# Mutating an antibody Fv against an FCB group N-acetyltransferase

The target was an N-acetyltransferase from the FCB group: MVNHDIKLSEQDHKGRAYLEIDGQTRAEMTYSLAGSKLLIIDHTEVDESLQGQGVGRKLLDKVIELVRERKLKVLPLCPYAKAQFEKDENIQDVLRGK

The starting Fv, with each chain numbered sequentially: VH: QVQLTESGPGLVAPSQSLSITCTVSGFSVSSNELHWVRQPPGKGLEWLVVIWSNGQKFYNSALKSRLSISKDNSKSQVFLKMNSLQTDDTAMYYCARSIPMEYWGQGTTLTVSS VL: DIELTQSPATLSVTPGDSVSLSCRASQSVDVLLHWYQQKSHESPRLLIKYIKLLESGIPSRFSGSGSGTDFTLSINSVETEDFGMYFCQQLYGSPWTFGGGTKLEIK

Folding the sequences together gives this model.
């Protein structure tokens, strides 16, 4: 149930993937859209109470889903996202410069 | 209303250590990226360090051996410590939030002089 | 370190003029180039991020352009509140360097 509640919100050039519990954002990954081809991941936060449940990766997977739908490339600035891309060859195809 | 306020000792002798504090309101330090940036009098801006929301730290490599950043979530504070101060460390010191830095404090002046 | 060279160092203009401020990087910084304004006795203010994305509340007379190593901040019809210092910053490589700045002053 929690795995299916990752939402997207986007206004202008800014967006986020987030998990909301009882009206409170408990985890999020934020991004900026630079032109029509690039998505930049600049922030990832997961509440300490949600650590160890794979929430950070679920946020990233939602962003990657968006990236693939829109045929974008990703530039991960935040350390969490960068580490996930380094560890998983299956998502590296969307990195800018590949 | 997002606010960042820097405070520090003002005047410090060479070879001593600096500790300056950024006190924030309107957001949580545990949920945001925070930077220190300095500006010597009449000169440009020099980025020093960022602490990411997850606690990871990226330092300006030229200053890394002398810098440390930390935060205390319960006090809504971020701290910069700098060792082995010299006169060319004299500057306005700013804390800032976000990537890129959207919110800035008003700065606190450090003078390093004997 | 990635050097950002801003030119000119000083630009003297009359209100109503349109101007362009240059920032040149010593190597490609991709789209990770941002612009700040700093008025006398004030903290820096973010104007433009990722080359061309205006921050909320920034007037549309400001625009950014460029790619890779050559970037431009343009101000269409300068207003009196626009005078001050302008800095570019790159986030491509550590340290996240700033340019030396361009002073926009009244002629």
């Amino acid at each position: 149930m929690v795995n299916h509640d990752i939402k997207l919100s986007e206004q202008d050039h800014k967006g986020r993937a987030y998990l909301e519990i009882d009206g409170q954002t408990r985890a999020e990954m934020t991004y900026s859209l630079a032109g029509s081809k690039l998505l930049i991941i600049d922030h990832t936060e997961v509440d300490e109470s949600l650590q160890g449940q794979g929430v950070g990766r679920k946020l990233l997977d939602k962003v990657i889903e968006l990236v693939r739908e829109r045929k974008l490339k990703v530039l991960p600035l935040c350390p969490y996202a960068k580490a996930q891309f380094e560890k998983d060859e299956n998502i590296q195809d969307v990195l800018r410069g590949k | 209303q997002v606010q960042l306020t820097e405070s520090g000792p003002g005047l410090v002798a060479p070879s001593q250590s600096l500790s300056i504090t950024c006190t924030v309101s309107g957001f949580s330090v545990s949920s945001n990226e925070l930077h220190w940036v300095r500006q010597p009098p009449g000169k440009g801006l020099e980025w020093l360090v960022v602490i990411w929301s997850n606690g990871q730290k990226f330092y300006n490599s030229a200053l890394k051996s002398r810098l440390s950043i930390s935060k205390d979530n319960s006090k809504s504070q971020v701290f910069l410590k700098m060792n082995s101060l010299q006169t060319d460390d004299t500057a306005m010191y700013y804390c800032a939030r976000s990537i890129p830095m959207e919110y800035w404090g008003q700065g606190t002046t450090l003078t390093v002089s004997s | 370190d990635i050097e950002l060279t801003q030119s000119p160092a000083t630009l003297s203009v009359t209100p109503g003029d349109s101007v362009s401020l240059s920032c040149r990087a010593s190597q490609s910084v991709d789209v990770l180039l941002h612009w700040y304004q700093q008025k006398s006795h004030e903290s820096p203010r973010l104007l433009i991020k990722y080359i061309k994305l205006l921050e909320s509340g920034i007037p549309s007379r400001f625009s950014g352009s460029g790619s890779g190593t050559d970037f431009t901040l343009s101000i269409n019809s300068v207003e009196t509140e626009d005078f001050g210092m302008y800095f570019c910053q790159q986030l491509y490589g550590s340290p996240w360097t700033f340019g030396g700045g361009t002073k926009l002053e009244i002629k």

Every structure and binding effect described here was computed, not measured.

## Mutant 1

H:p.Trp52His/H:p.Ser53Leu changed heavy-chain CDR-H2 (H: and L: mark the antibody's chains; unprefixed residues are the target's). H:Trp52 lay against Leu77, Cys78 and Pro79, and H:Ser53 hydrogen-bonded to the Thr44 backbone. Predicted binding was reduced. The mutant could not be placed reliably, perhaps because it gave up both a broad ring and a hydroxyl.

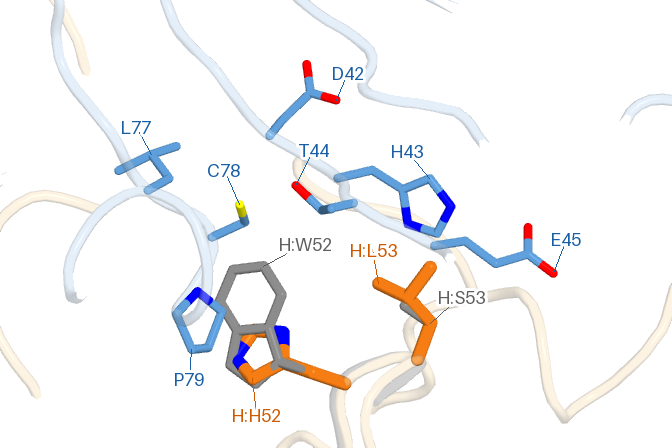
H:p.Trp52His/H:p.Ser53Leu overlaid on the earlier pose near Thr44 and Leu77–Pro79, with old side chains gray, new ones orange and target residues blue. Dashes in these pictures mark polar contacts in a single prediction; the discussion ignores those that don't recur across predictions.

## Mutant 2

In the light chain, L:p.Leu32Val/L:p.Tyr50Val shrank the CDR-L1 residue touching Leu75 and Leu77 and the CDR-L2 residue touching Ser32 and Ile40. The pair was inferior by the score. Its pose was uncertain; two valines may have covered too little of this largely hydrophobic surface.

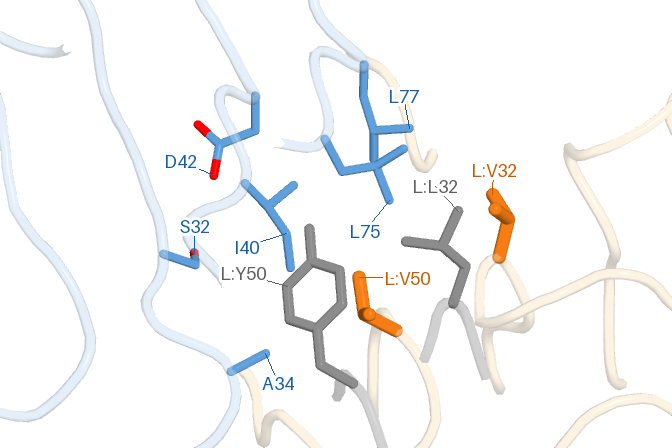
L:p.Leu32Val/L:p.Tyr50Val with Ser32, Ile40, Leu75 and Leu77.

## Mutant 3

H:p.Ser30His/H:p.Glu33Asn altered CDR-H1, where H:Ser30 grazed Glu45 and H:Glu33 hydrogen-bonded to His43. Predicted binding improved, and this became the working design. H:His30 only brushed Gln51, and H:Asn33 brushed Asp42 and His43. Elsewhere, L:Lys49 gained a hydrogen bond to Ser32, while H:Ser31 lost one to Glu45. Removing a negative charge near Asp42 may have helped, though the mutations were not tested separately.

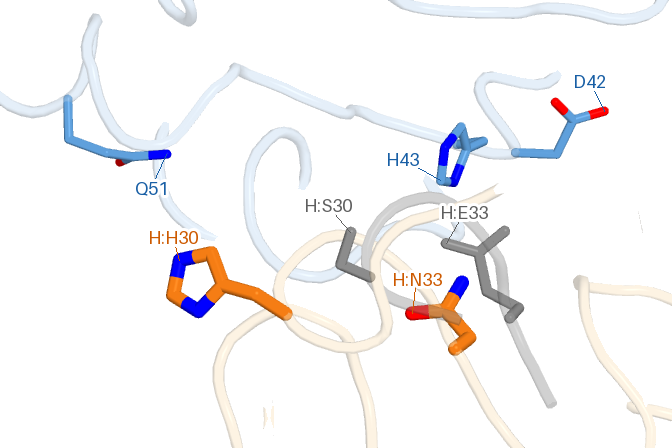
H:p.Ser30His/H:p.Glu33Asn with Asp42, His43 and Gln51.

## Mutant 4

H:p.Ser31Asn/L:p.Val31Leu enlarged two residues. H:Ser31 touched Glu45 and hydrogen-bonded to the Val46 backbone, while L:Val31 rested on Leu38. The result was inferior to the working design by the score. Without a dependable pose, the cause remained unclear.

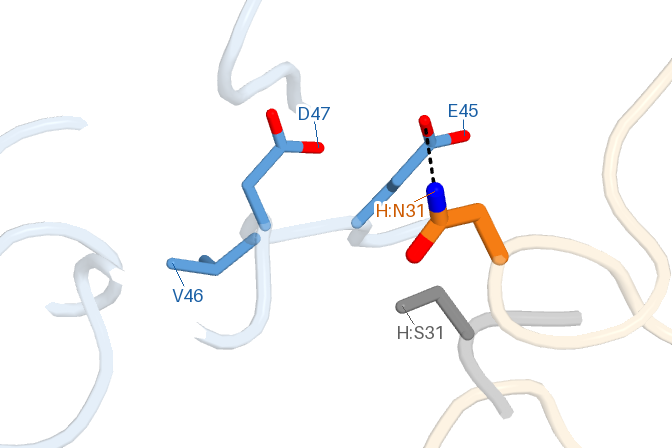
H:p.Ser31Asn with Glu45, Val46 and Asp47.

## Mutant 5

L:p.Val31Gly/L:p.Leu32Met replaced the CDR-L1 neighbours that met Leu38, Leu75 and Leu77. Predicted binding was greatly reduced, and no clear binding mode emerged. Glycine removes a side chain and methionine is more flexible than leucine, so both could have loosened the fit.

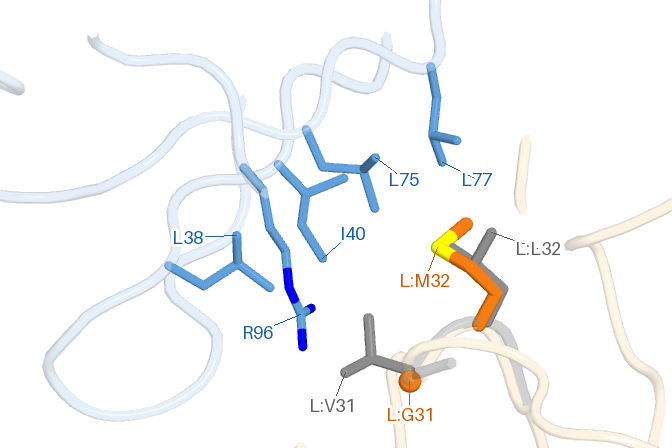
L:p.Val31Gly/L:p.Leu32Met overlaid on the earlier pose beside Leu38, Leu75 and Leu77.

## Mutant 6

L:p.Val31Leu/L:p.Leu53Phe added bulk opposite Leu38 and at the CDR-L2 contact with His13 and Ala34. By the score, it was far inferior. Placement was again unreliable. Leucine at L:31 had now appeared in two losses, suggesting a preference for valine, although it was never tried alone.

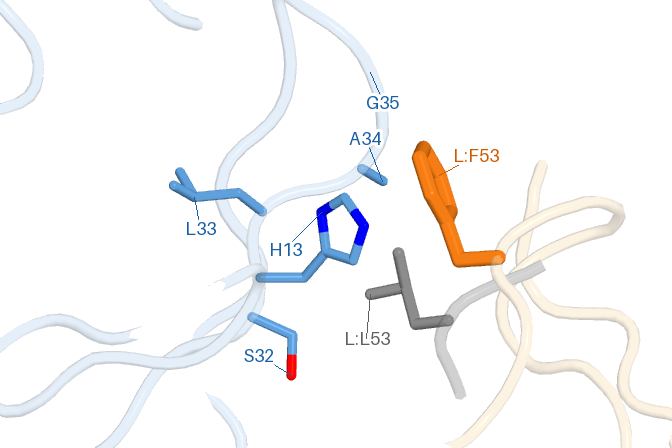
L:p.Leu53Phe with His13, Ser32 and Ala34.

## Mutant 7

H:p.Ser31Phe/H:p.Pro100Thr replaced the serine beside Glu45 and Val46, along with a CDR-H3 proline that had no lasting contact. This mutant was superior by the score and became the working design. H:Phe31 leaned on Gln51, and H:Thr100 just reached Asp42. H:Asn33 now met Pro79, H:Ser28 gained a backbone hydrogen bond to Glu45, and H:Ile99 took over Cys78 from H:Trp52. A larger contact surface or a freer CDR-H3 could explain the gain.

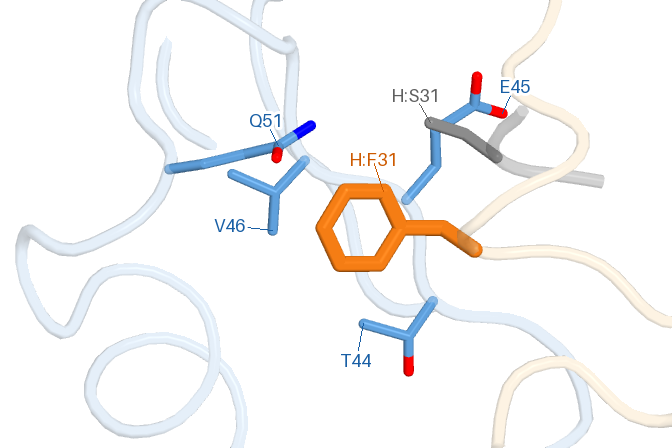
H:p.Ser31Phe with Glu45, Val46 and Gln51.

## Mutant 8

H:p.Asn32Tyr/H:p.Asn33Glu changed one asparagine that skimmed His43 and Glu45 and another that sat against Pro79. Predicted binding was reduced. H:Tyr32 pressed against His43 and hydrogen-bonded to it, but H:Glu33 hardly reached Pro79. The H:Ser28 bond and a salt bridge between L:Lys49 and Asp42 disappeared. The restored negative charge was a plausible cause.

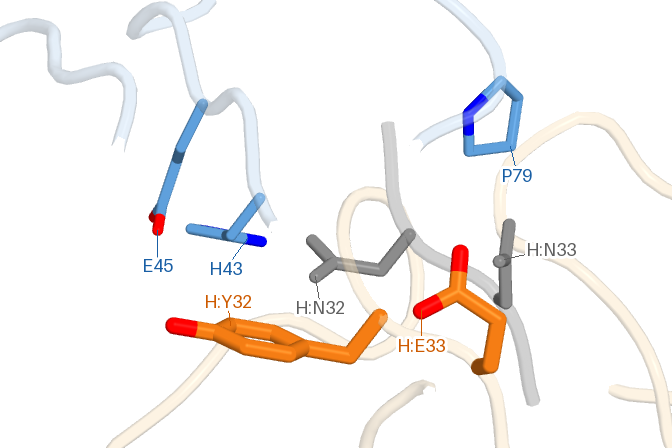
H:p.Asn32Tyr/H:p.Asn33Glu with His43, Glu45 and Pro79.

## Mutant 9

H:p.Asn32Tyr/H:p.Ser98Gly paired the same tyrosine with a change in CDR-H3, where H:Ser98 lightly touched Asp42 and His43. Predicted binding improved, giving a new working design. H:Tyr32 engaged His43 as before, while H:Gly98 made no stable contact. H:Ile99 reached Asp42, H:Asn54 replaced H:Asn33 against Pro79, and H:Phe31 left Gln51. The contrast with mutant 8 suggested that glutamate at H:33 had hurt, that glycine made useful room, or both.

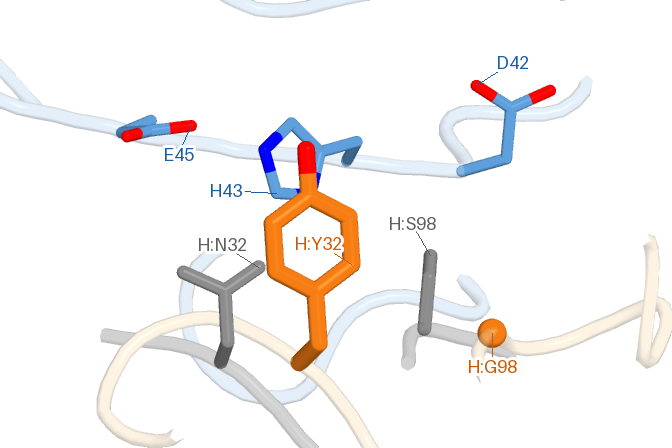
H:p.Asn32Tyr/H:p.Ser98Gly with Asp42, His43 and Glu45.

## Mutant 10

H:p.Tyr32Phe/L:p.Leu32Val removed the hydroxyl from the ring bonded to His43 and shortened the leucine spanning Leu75 and Leu77. Predicted binding was essentially unchanged, so the working design stayed. H:Phe32 still lay against His43, and L:Val32 kept only Leu77. The ring seemed to matter more than its hydrogen bond. Tolerance of this valine also cast suspicion on L:p.Tyr50Val in mutant 2, albeit in a different background.

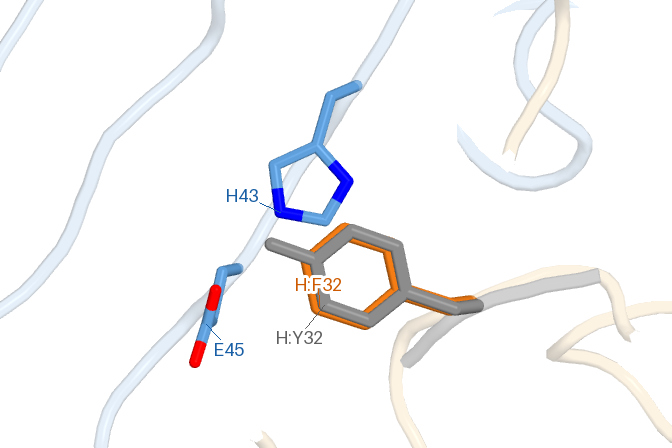
H:p.Tyr32Phe with His43 and Glu45.

## Mutant 11

H:p.Phe31Leu/L:p.Tyr50Trp exchanged two rings, the first now resting on Glu45 and the second on Ser32, Ile40 and Leu77. Predicted binding fell sharply. H:Leu31 kept Glu45, while L:Trp50 traded Ser32 for Ala34. L:Glu55 gained a salt bridge to Lys14, but hydrogen bonds from L:Leu54 to His13 and L:Ser56 to Lys14 vanished. The bulkier tryptophan may have displaced CDR-L2.

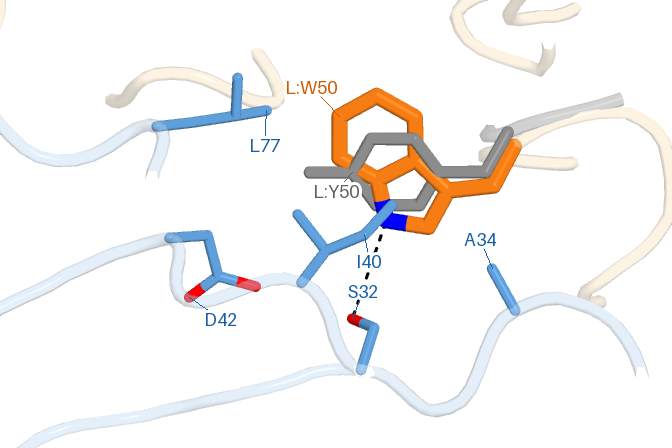
L:p.Tyr50Trp with Ser32, Ala34, Ile40 and Leu77.

## Mutant 12

H:p.Phe31Tyr/L:p.Glu55Lys added a hydroxyl to the ring on Glu45 and reversed a CDR-L2 charge at the fringe of Lys14. The score marked it as inferior. H:Tyr31 touched Glu45 and Val46 and hydrogen-bonded to Gln51 and the Val46 backbone, while L:Lys55 held no contact. These richer contacts did not explain the loss.

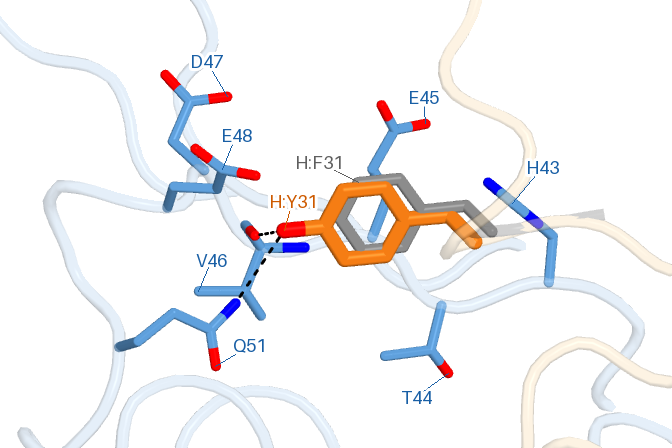
H:p.Phe31Tyr with Glu45, Val46 and Gln51.

## Mutant 13

H:p.Tyr32Trp/L:p.Glu55Arg enlarged the ring on His43 and again put a positive charge near Lys14. Predicted binding stayed about level, and the working design was retained. H:Trp32 covered His43 without a hydrogen bond, again suggesting that the ring was what counted. L:Arg55 had no persistent partner, and its tolerance made charge alone a doubtful explanation for mutant 12.

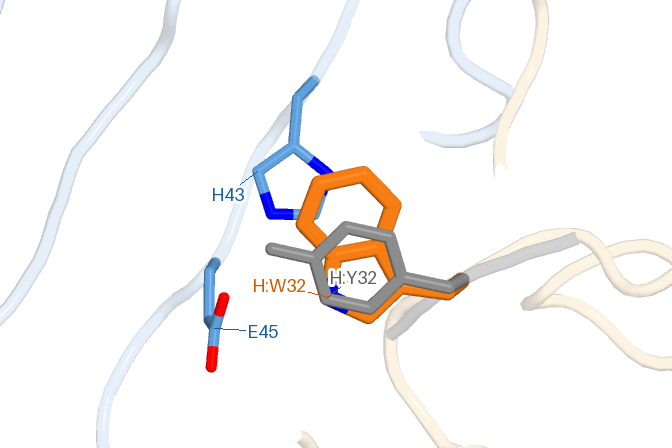
H:p.Tyr32Trp with His43 and Glu45.

## Mutant 14

H:p.Phe31Ser/H:p.Ser53Lys restored the original serine opposite Glu45 and lengthened a residue at the edge of Pro79. The mutant was far inferior by the score and had no trustworthy pose. Losing the ring, crowding CDR-H2, or both could have been responsible.

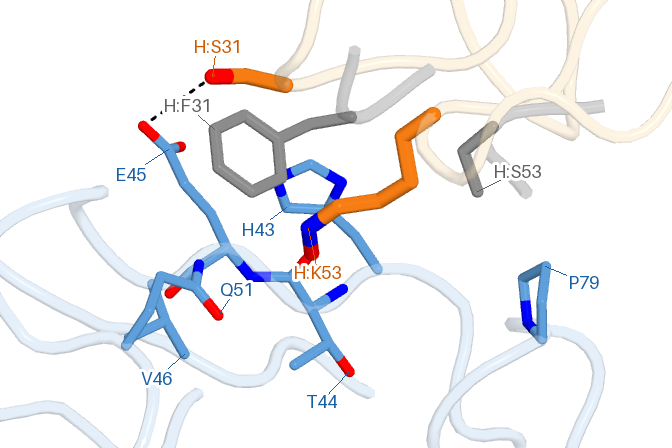
H:p.Phe31Ser/H:p.Ser53Lys with Glu45, Val46 and Pro79.

## Mutant 15

H:p.Ser53Phe/L:p.Val31Gln replaced that same serine near Pro79 and the valine on Leu38. A large reduction in predicted binding followed. H:Phe53 reached Pro79 and Tyr80, but H:Asn54 lost Pro79. L:Gln31 still met Leu38, although a polar amide is probably a poor match for leucine. Every larger residue tried at H:53 had accompanied a loss, hinting at limited room.

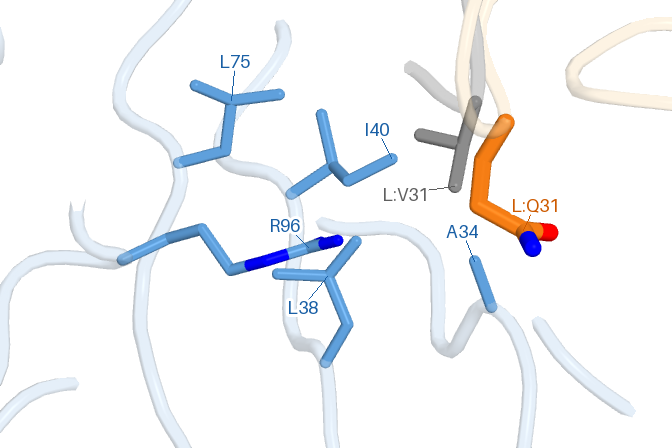
L:p.Val31Gln with Leu38, Ile40 and Leu75.

## Mutant 16

H:p.Ile99Val/L:p.Leu54Arg trimmed the CDR-H3 residue against Asp42, Leu77 and Cys78 and changed a CDR-L2 residue whose backbone hydrogen-bonded to His13. Predicted binding improved, and both mutations were kept. H:Val99 retained Asp42 and Leu77 but released Cys78, while L:Arg54 preserved the backbone bond. No new contact explained the gain.

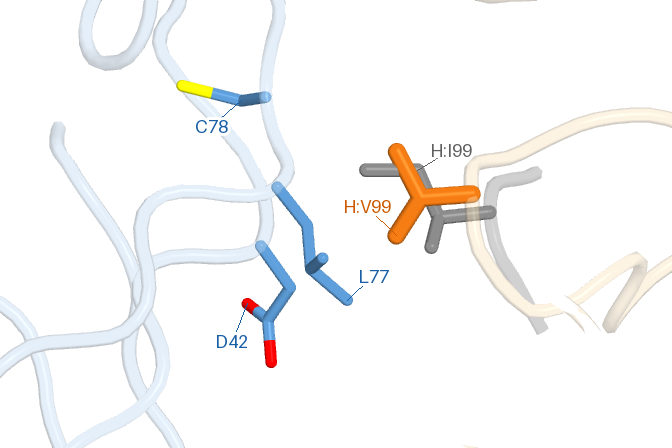
H:p.Ile99Val with Asp42, Leu77 and Cys78.

## The final design

Mutant 16 was the best overall, with a confidently modelled interface and predicted binding greatly improved over the start. It carried H:p.Ser30His/H:p.Ser31Phe/H:p.Asn32Tyr/H:p.Glu33Asn/H:p.Ser98Gly/H:p.Ile99Val/H:p.Pro100Thr/L:p.Leu54Arg.

Its sequence was: VH: QVQLTESGPGLVAPSQSLSITCTVSGFSVHFYNLHWVRQPPGKGLEWLVVIWSNGQKFYNSALKSRLSISKDNSKSQVFLKMNSLQTDDTAMYYCARGVTMEYWGQGTTLTVSS VL: DIELTQSPATLSVTPGDSVSLSCRASQSVDVLLHWYQQKSHESPRLLIKYIKLRESGIPSRFSGSGSGTDFTLSINSVETEDFGMYFCQQLYGSPWTFGGGTKLEIK

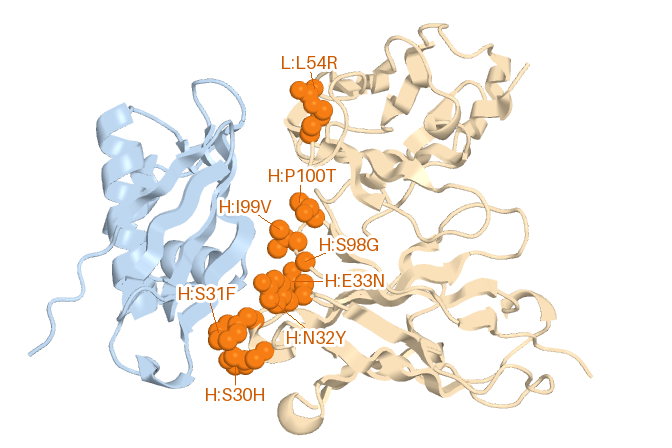
The final complex, with the target pale blue, the binder pale orange and side chains that differ from the start as orange spheres.

## What this target wants

In the heavy chain, the predictions favored phenylalanine at H:31 against Glu45 and Val46, and an aromatic ring at H:32 against His43, with its hydrogen bond apparently optional. H:Val99 supplied a compact hydrophobic contact with Asp42 and Leu77, while H:Trp52 and H:Asn54 covered Pro79.

In the light chain, they favored keeping the original cover over Leu38, Ile40, Leu75 and Leu77: valine at L:31, leucine or valine at L:32, and tyrosine at L:50. Around it, L:Asp30 formed a salt bridge with Arg96, L:Leu53 and the L:Arg54 backbone held His13, and L:Ser56 hydrogen-bonded to Lys14.

The predictions argued against glutamate at H:33, large residues at H:53, and replacing L:Val31 or L:Tyr50. Because every mutant carried two changes, each of these single-position preferences remains an inference.